Interviewer: An exposed leucine, one of an adjacent pair on a helix, marks this site on cyanate hydratase.

The target is: MISSREQVTQFILAEKVRRNLKWTEVASALGQSKEWVTAACLGQMQLTKPDAEQISLLFGLSDEACAWLQIAPHKSTSVIPSDPLLYRFYEVLGVYGPALKELIHEQFGDGIMSAWISQ

The starting nanobody is: QVQLVESGGGSVQAGGSLRLSCAASGSTSSIFLMGWFRQAPGKEREGVAALLPKLDITYYANSVKGRFTVSLDNAKNTVYLQMNSLKPEDTALYYCAAHVVRRIRPWEPEAYDYWGQGTQVTVSA

Computed backbone of the complex, before any changes:
Amino acid sequence: MISSREQVTQFILAEKVRRNLKWTEVASALGQSKEWVTAACLGQMQLTKPDAEQISLLFGLSDEACAWLQIAPHKSTSVIPSDPLLYRFYEVLGVYGPALKELIHEQFGDGIMSAWISQ
Amino acid sequence: QVQLVESGGGSVQAGGSLRLSCAASGSTSSIFLMGWFRQAPGKEREGVAALLPKLDITYYANSVKGRFTVSLDNAKNTVYLQMNSLKPEDTALYYCAAHVVRRIRPWEPEAYDYWGQGTQVTVSA
Repeated sequence: MISSREQVTQFILAEKVRRNLKWTEVASALGQSKEWVTAACLGQMQLTKPDAEQISLLFGLSDEACAWLQIAPHKSTSVIPSDPLLYRFYEVLGVYGPALKELIHEQFGDGIMSAWISQ
Repeated sequence: QVQLVESGGGSVQAGGSLRLSCAASGSTSSIFLMGWFRQAPGKEREGVAALLPKLDITYYANSVKGRFTVSLDNAKNTVYLQMNSLKPEDTALYYCAAHVVRRIRPWEPEAYDYWGQGTQVTVSA
């Protein structure tokens, strides 16, 4: 029995290690970007049924686990993470976030948050 | 562009073993999923096993789990189906198939782009 979305994430991570898979290989097999696949598998987004089924087929997930992939993730943390790499990203955004926002707005206008295209 | 040739079929008694081969040629680097299908007389074609060659991930129909094993020889571009503990109900024409679209649909015959001509497996009681 699966009682949380995090349990599905932990199973995926264990399977990735067991099979010696890289995120780039998973992304290539699914026809998705490595950033999207990694975030999806880490529980950072709600998946559509077709995408959840493809991830489930790749990692050997149960139907119950596949259903958990389709539930909106918990987005409650306001805590700066202790992981050194993630902490560095918070520092970078603190210093350059407003500048990056201005540059994105000049290229794409307000409301295009998923497009990180540099010229 | 991809050509598939099966071999290794034959007759065995129940409890016996056979190994089928599927040799791929042509644009083999484009293959995303390889599948084994079978069709018994008067029945619909059914999926038996499948393999994602680049990740070495395998799938098995429930009726063959624990008895059949799929494997790949990259050097020869050949996929094998090892069939152990064969039963009379395994009697069928066995097909090798391949598809190039990056979507995992192991059991849907219509998803496969290339097919072999089949090899007969007969299991007597």

How should I read what follows?

Designer: All structures and outcomes come from prediction and may not match real binding. Numbering is sequential along each chain, not by antibody convention. Substitutions are always in the binder, and each step is compared with the reference, the best design so far.

Interviewer: Is D113N, at a CDR3 position with no steady target contact, beneficial?

Designer: It is predicted to be inconsequential. Asparagine makes no steady contact either, so the charge seems unimportant. The reference stays.

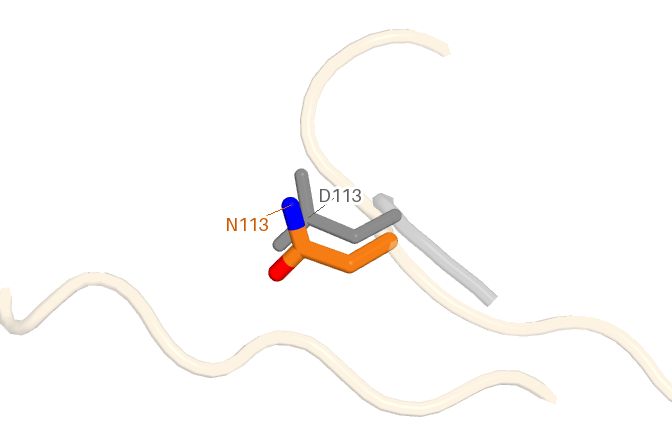
D113N has no target residue nearby; close-ups show old side chains in gray, new ones in orange and target residues in blue. In every panel, a dashed line is a polar contact in that particular model; the text goes by what most predictions agree on, which may be fewer bonds.

Interviewer: In CDR3, I104 lies against target Q54, L57 and L58, with a backbone hydrogen bond to Q54, while E108 has no steady contact. Would I104L with E108K leave predicted binding unaffected?

Designer: No, predicted binding drops. No reliable pose emerges, and neither substitution can be blamed individually.

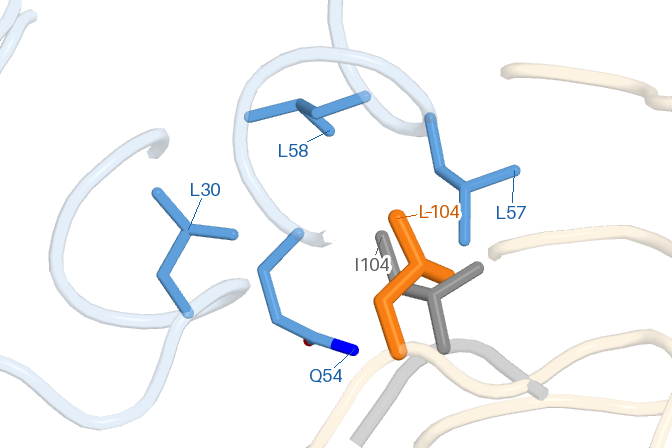
I104L beside target L30, Q54, L57 and L58.

Interviewer: Y59, in CDR2, rests on target L57 and hydrogen-bonds to its backbone. Could Y59V with I104K tighten the modelled hold?

Designer: No, the modelled hold is far looser, with no dependable pose. Valine lacks tyrosine's hydroxyl, and lysine brings charge to a leucine patch; either could hurt.

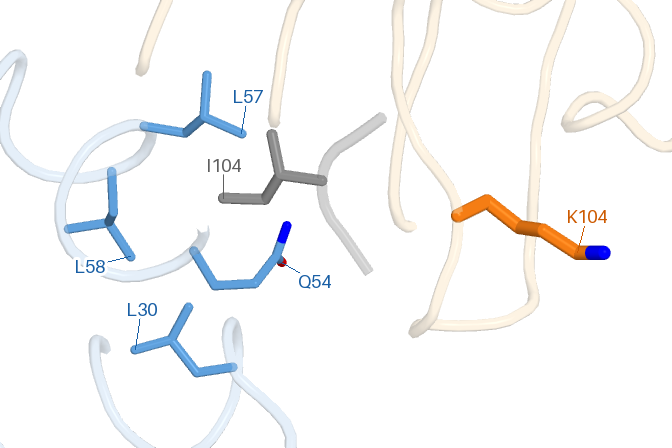
I104K laid onto the earlier pose, near target L30, Q54, L57 and L58.

Interviewer: F32, in CDR1, touches target A29. What would you expect from F32N with I104L?

Designer: Stronger binding is expected, and this becomes the reference. N32 keeps that contact and hydrogen-bonds to the A29 backbone, while L104 retains isoleucine's contacts and adds target L30. Binder R102 gains a backbone bond to target G31, and binder I57 and P106 reach target L21 and L57, respectively. Either substitution may contribute. The earlier loss perhaps came from E108K, unless N32 compensates for the leucine.

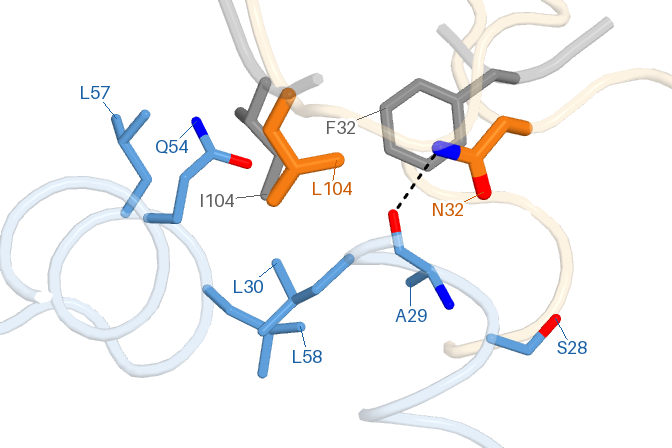
I104L and F32N with target A29, L30, Q54, L57 and L58.

Interviewer: With L104 nestled among target L30, L57 and L58, is L104F predicted to bind less well than the reference?

Designer: Yes, weaker binding is predicted. The ring touches those leucines, but the backbone bond to target Q54 goes. Binder Y59 gains target L58, while binder I57 loses it and N32 leaves target A29. The extra bulk probably shifts the binder.

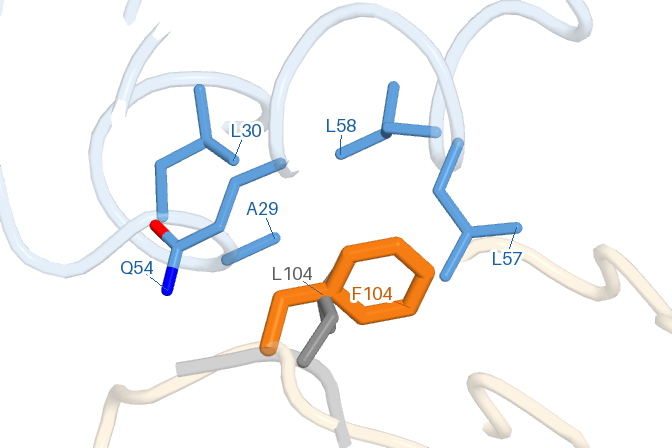
L104F among target L30, Q54, L57 and L58.

Interviewer: L55, in CDR2, contacts target L21 and E25, and Y59 still bonds to target L57. Is L55W with Y59K beneficial?

Designer: No, it is predicted to be highly detrimental, leaving the pose uncertain. Tryptophan may be too large, or lysine a poor replacement for the ring and its hydroxyl.

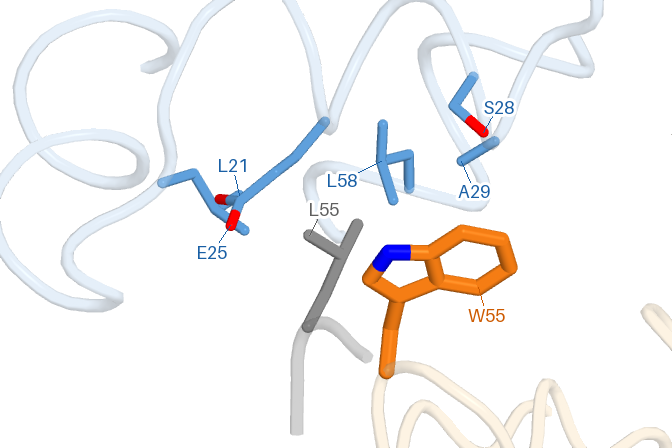
L55W near target L21, E25, A29 and L58.

Interviewer: R102, in CDR3, hydrogen-bonds to target S28 and, backbone to backbone, to target G31. Would R102T leave computed binding unaffected?

Designer: No, computed binding drops. Threonine touches G31 but makes neither bond. Binder L104 also loses target L57 and L58, and binder I57 loses target L21. A short, branched side chain may unsettle the loop.

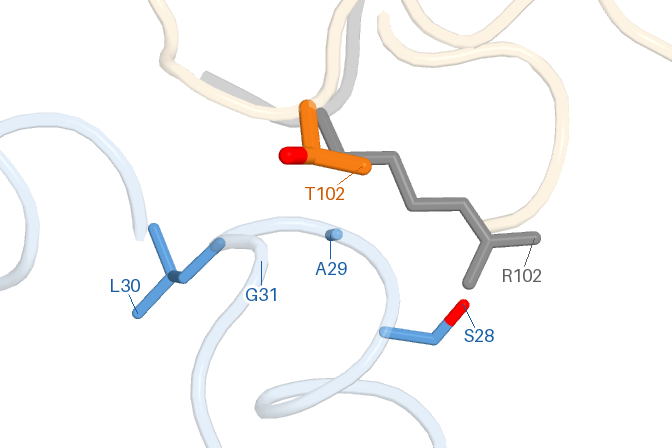
R102T beside target S28 and G31.

Interviewer: D56, in CDR2, has a backbone bond to target R19. R103, in CDR3, forms a salt bridge with target D51 and touches Q54. Could D56Y with R103A tighten the modelled hold?

Designer: No, a looser hold is predicted, without a trustworthy pose. Alanine gives up arginine's reach and charge, but tyrosine could equally disturb CDR2.

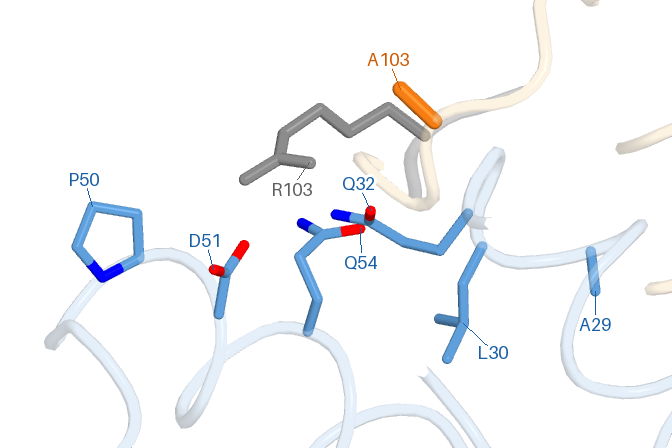
R103A near target D51 and Q54.

Interviewer: In CDR2, L52 grazes target A29 and L58, while L55 meets target L21 and E25. What about L52I with L55E?

Designer: Much weaker binding is expected, with no clear pose. Glutamate would face the like charge of target E25, though isoleucine's part is unresolved.

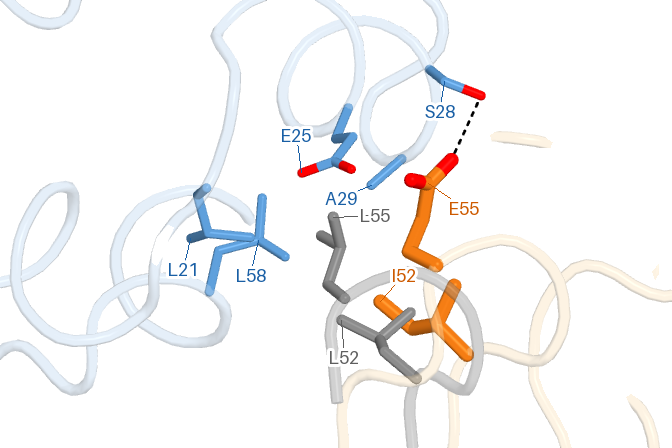
L55E and L52I near target L21, E25, A29 and L58.

Interviewer: R105 and E110, in CDR3, lack steady target contacts. Is R105L with E110S expected to bind less well than the reference?

Designer: No, better binding is predicted, and both carry forward. Neither new residue engages the target, while R102 loses its bond to target S28 and R103 its salt bridge. The contacts don't explain the gain.

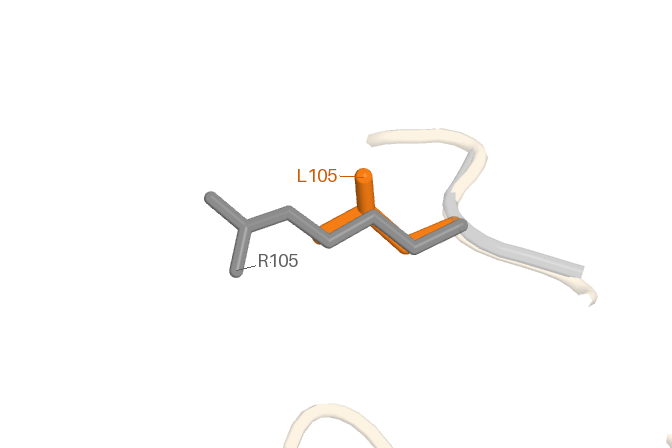
R105L, with no target residue close enough to draw.

Interviewer: L52 brushes target A29, and Y59 keeps its bond to target L57. Is L52R with Y59F beneficial?

Designer: No, it is strongly detrimental in the prediction, and no credible pose remains. Phenylalanine lacks the bonding hydroxyl, and arginine may crowd the interface. Y59 never changes alone here, so its importance is an inference.

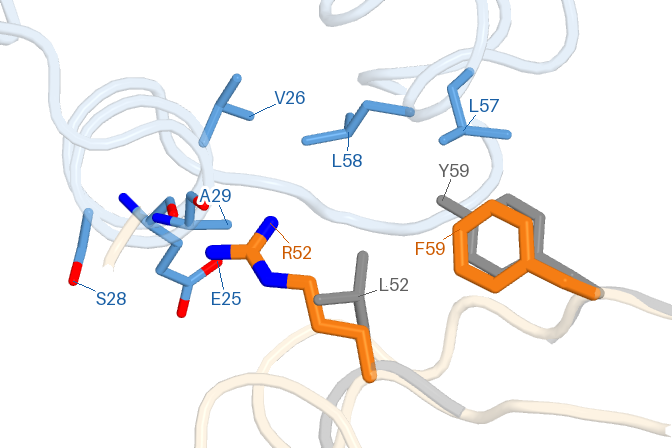
Y59F and L52R laid onto the earlier pose, near target A29, L57 and L58.

Interviewer: L33, in CDR1, has no steady target contact. Would L33M leave predicted binding unaffected?

Designer: No, predicted binding rises, making this the reference. Methionine also stays off the target, but R102 regains its bond to target S28 and leans on G31. The flexible side chain may help the loops settle.

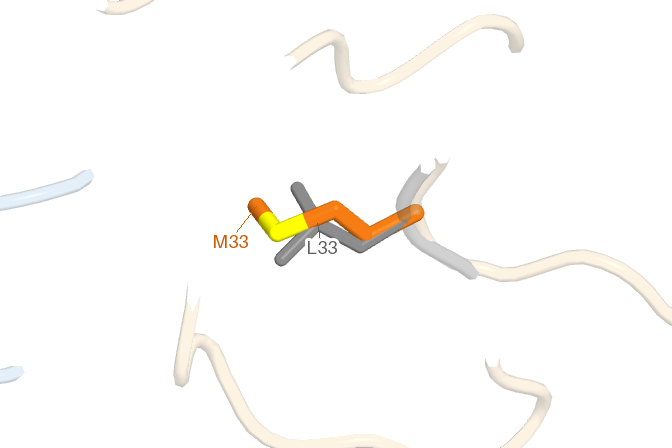
L33M, with no target residue in range.

Interviewer: R103 now touches only target Q54. Could R103K tighten the predicted hold?

Designer: No, the modelled hold stays similar, so the reference stands. K103 keeps Q54 and adds a backbone bond to target A29. Either long, positive side chain seems to serve.

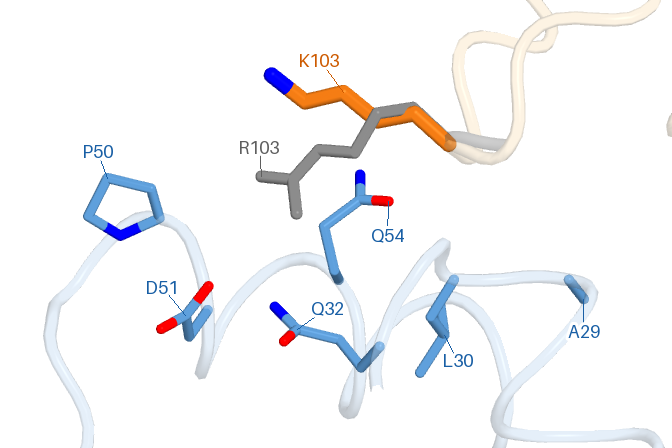
R103K near target A29, D51 and Q54.

Interviewer: W107, in CDR3, has no steady target contact. What would you expect from R103K with W107F?

Designer: Roughly unchanged binding is expected; neither is kept. K103 makes the same contacts as before and F107 no steady ones, so the smaller ring appears tolerated.

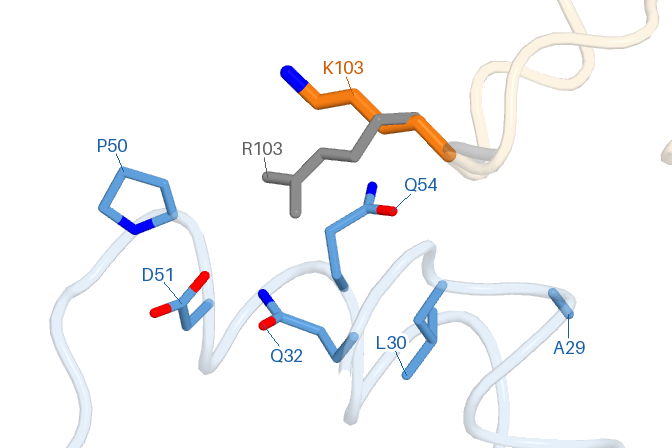
R103K beside target A29 and Q54.

Interviewer: L55 still sits against target L21 and E25. Is L55F predicted to bind less well than the reference?

Designer: Yes, weaker binding is predicted. Phenylalanine adds target A29, but binder I57 loses target L58 and R102 no longer leans on target G31. The ring may push its neighbors off.

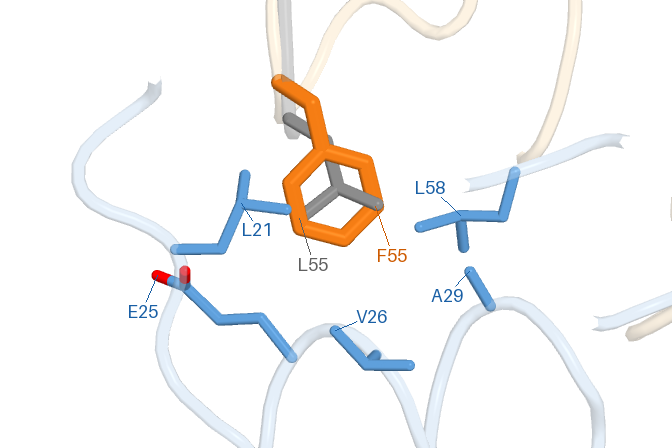
L55F against target L21, E25 and A29.

Interviewer: H99, in CDR3, lacks steady target contact, and R103 touches target Q54. Is H99L with R103K beneficial?

Designer: Yes, it is predicted to be, and both are kept. K103 bonds backbone to backbone with target A29 but leaves Q54. Binder I57 loses a contact with target R19, and R102 its bond to target S28. Since R103K alone is neutral, H99L probably matters, alone or with lysine. L99 stays off the target, so its effect may be on loop shape.

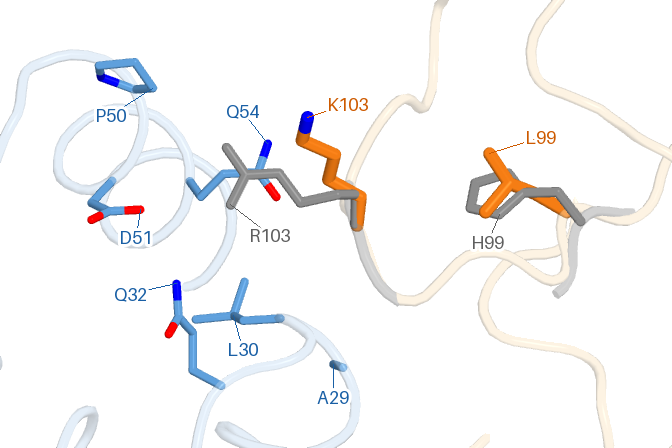
R103K and H99L, with target A29, D51 and Q54.

Interviewer: Which design comes out best?

Designer: That one, carrying F32N, L33M, H99L, R103K, I104L, R105L and E110S. Its predicted binding is far better than the starting nanobody's, though confidence in the interface is moderate.

Its sequence is: QVQLVESGGGSVQAGGSLRLSCAASGSTSSINMMGWFRQAPGKEREGVAALLPKLDITYYANSVKGRFTVSLDNAKNTVYLQMNSLKPEDTALYYCAALVVRKLLPWEPSAYDYWGQGTQVTVSA

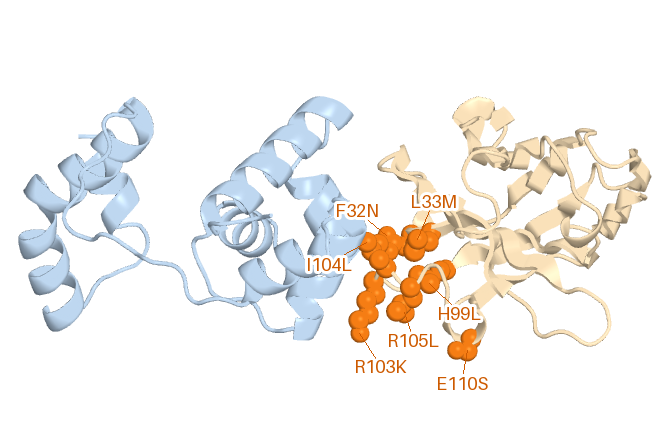
The final complex, with the target pale blue, the binder pale orange and changed side chains as orange spheres.

Interviewer: What does this target want from a binder?

Designer: The predictions favor medium-sized aliphatic side chains on its leucines: binder L104 against target L30, L57 and L58, and binder L55 against target L21, E25 and L58, supported by binder I57 and P106. Around them, they favor hydrogen bonds to the target's backbone, from the side chains of N32 to target A29 and Y59 to target L57, and from the backbones of R102 and K103 to target G31 and A29. Long, positive residues suit those two positions, although the salt bridge appears dispensable. Positions off the interface, such as binder 33, also deserve attention.

The predictions disfavor phenylalanine at binder 55 or 104 and threonine at 102. Charge at 55 or 104, and replacing L52 or Y59, also look risky, though that evidence comes only from paired substitutions.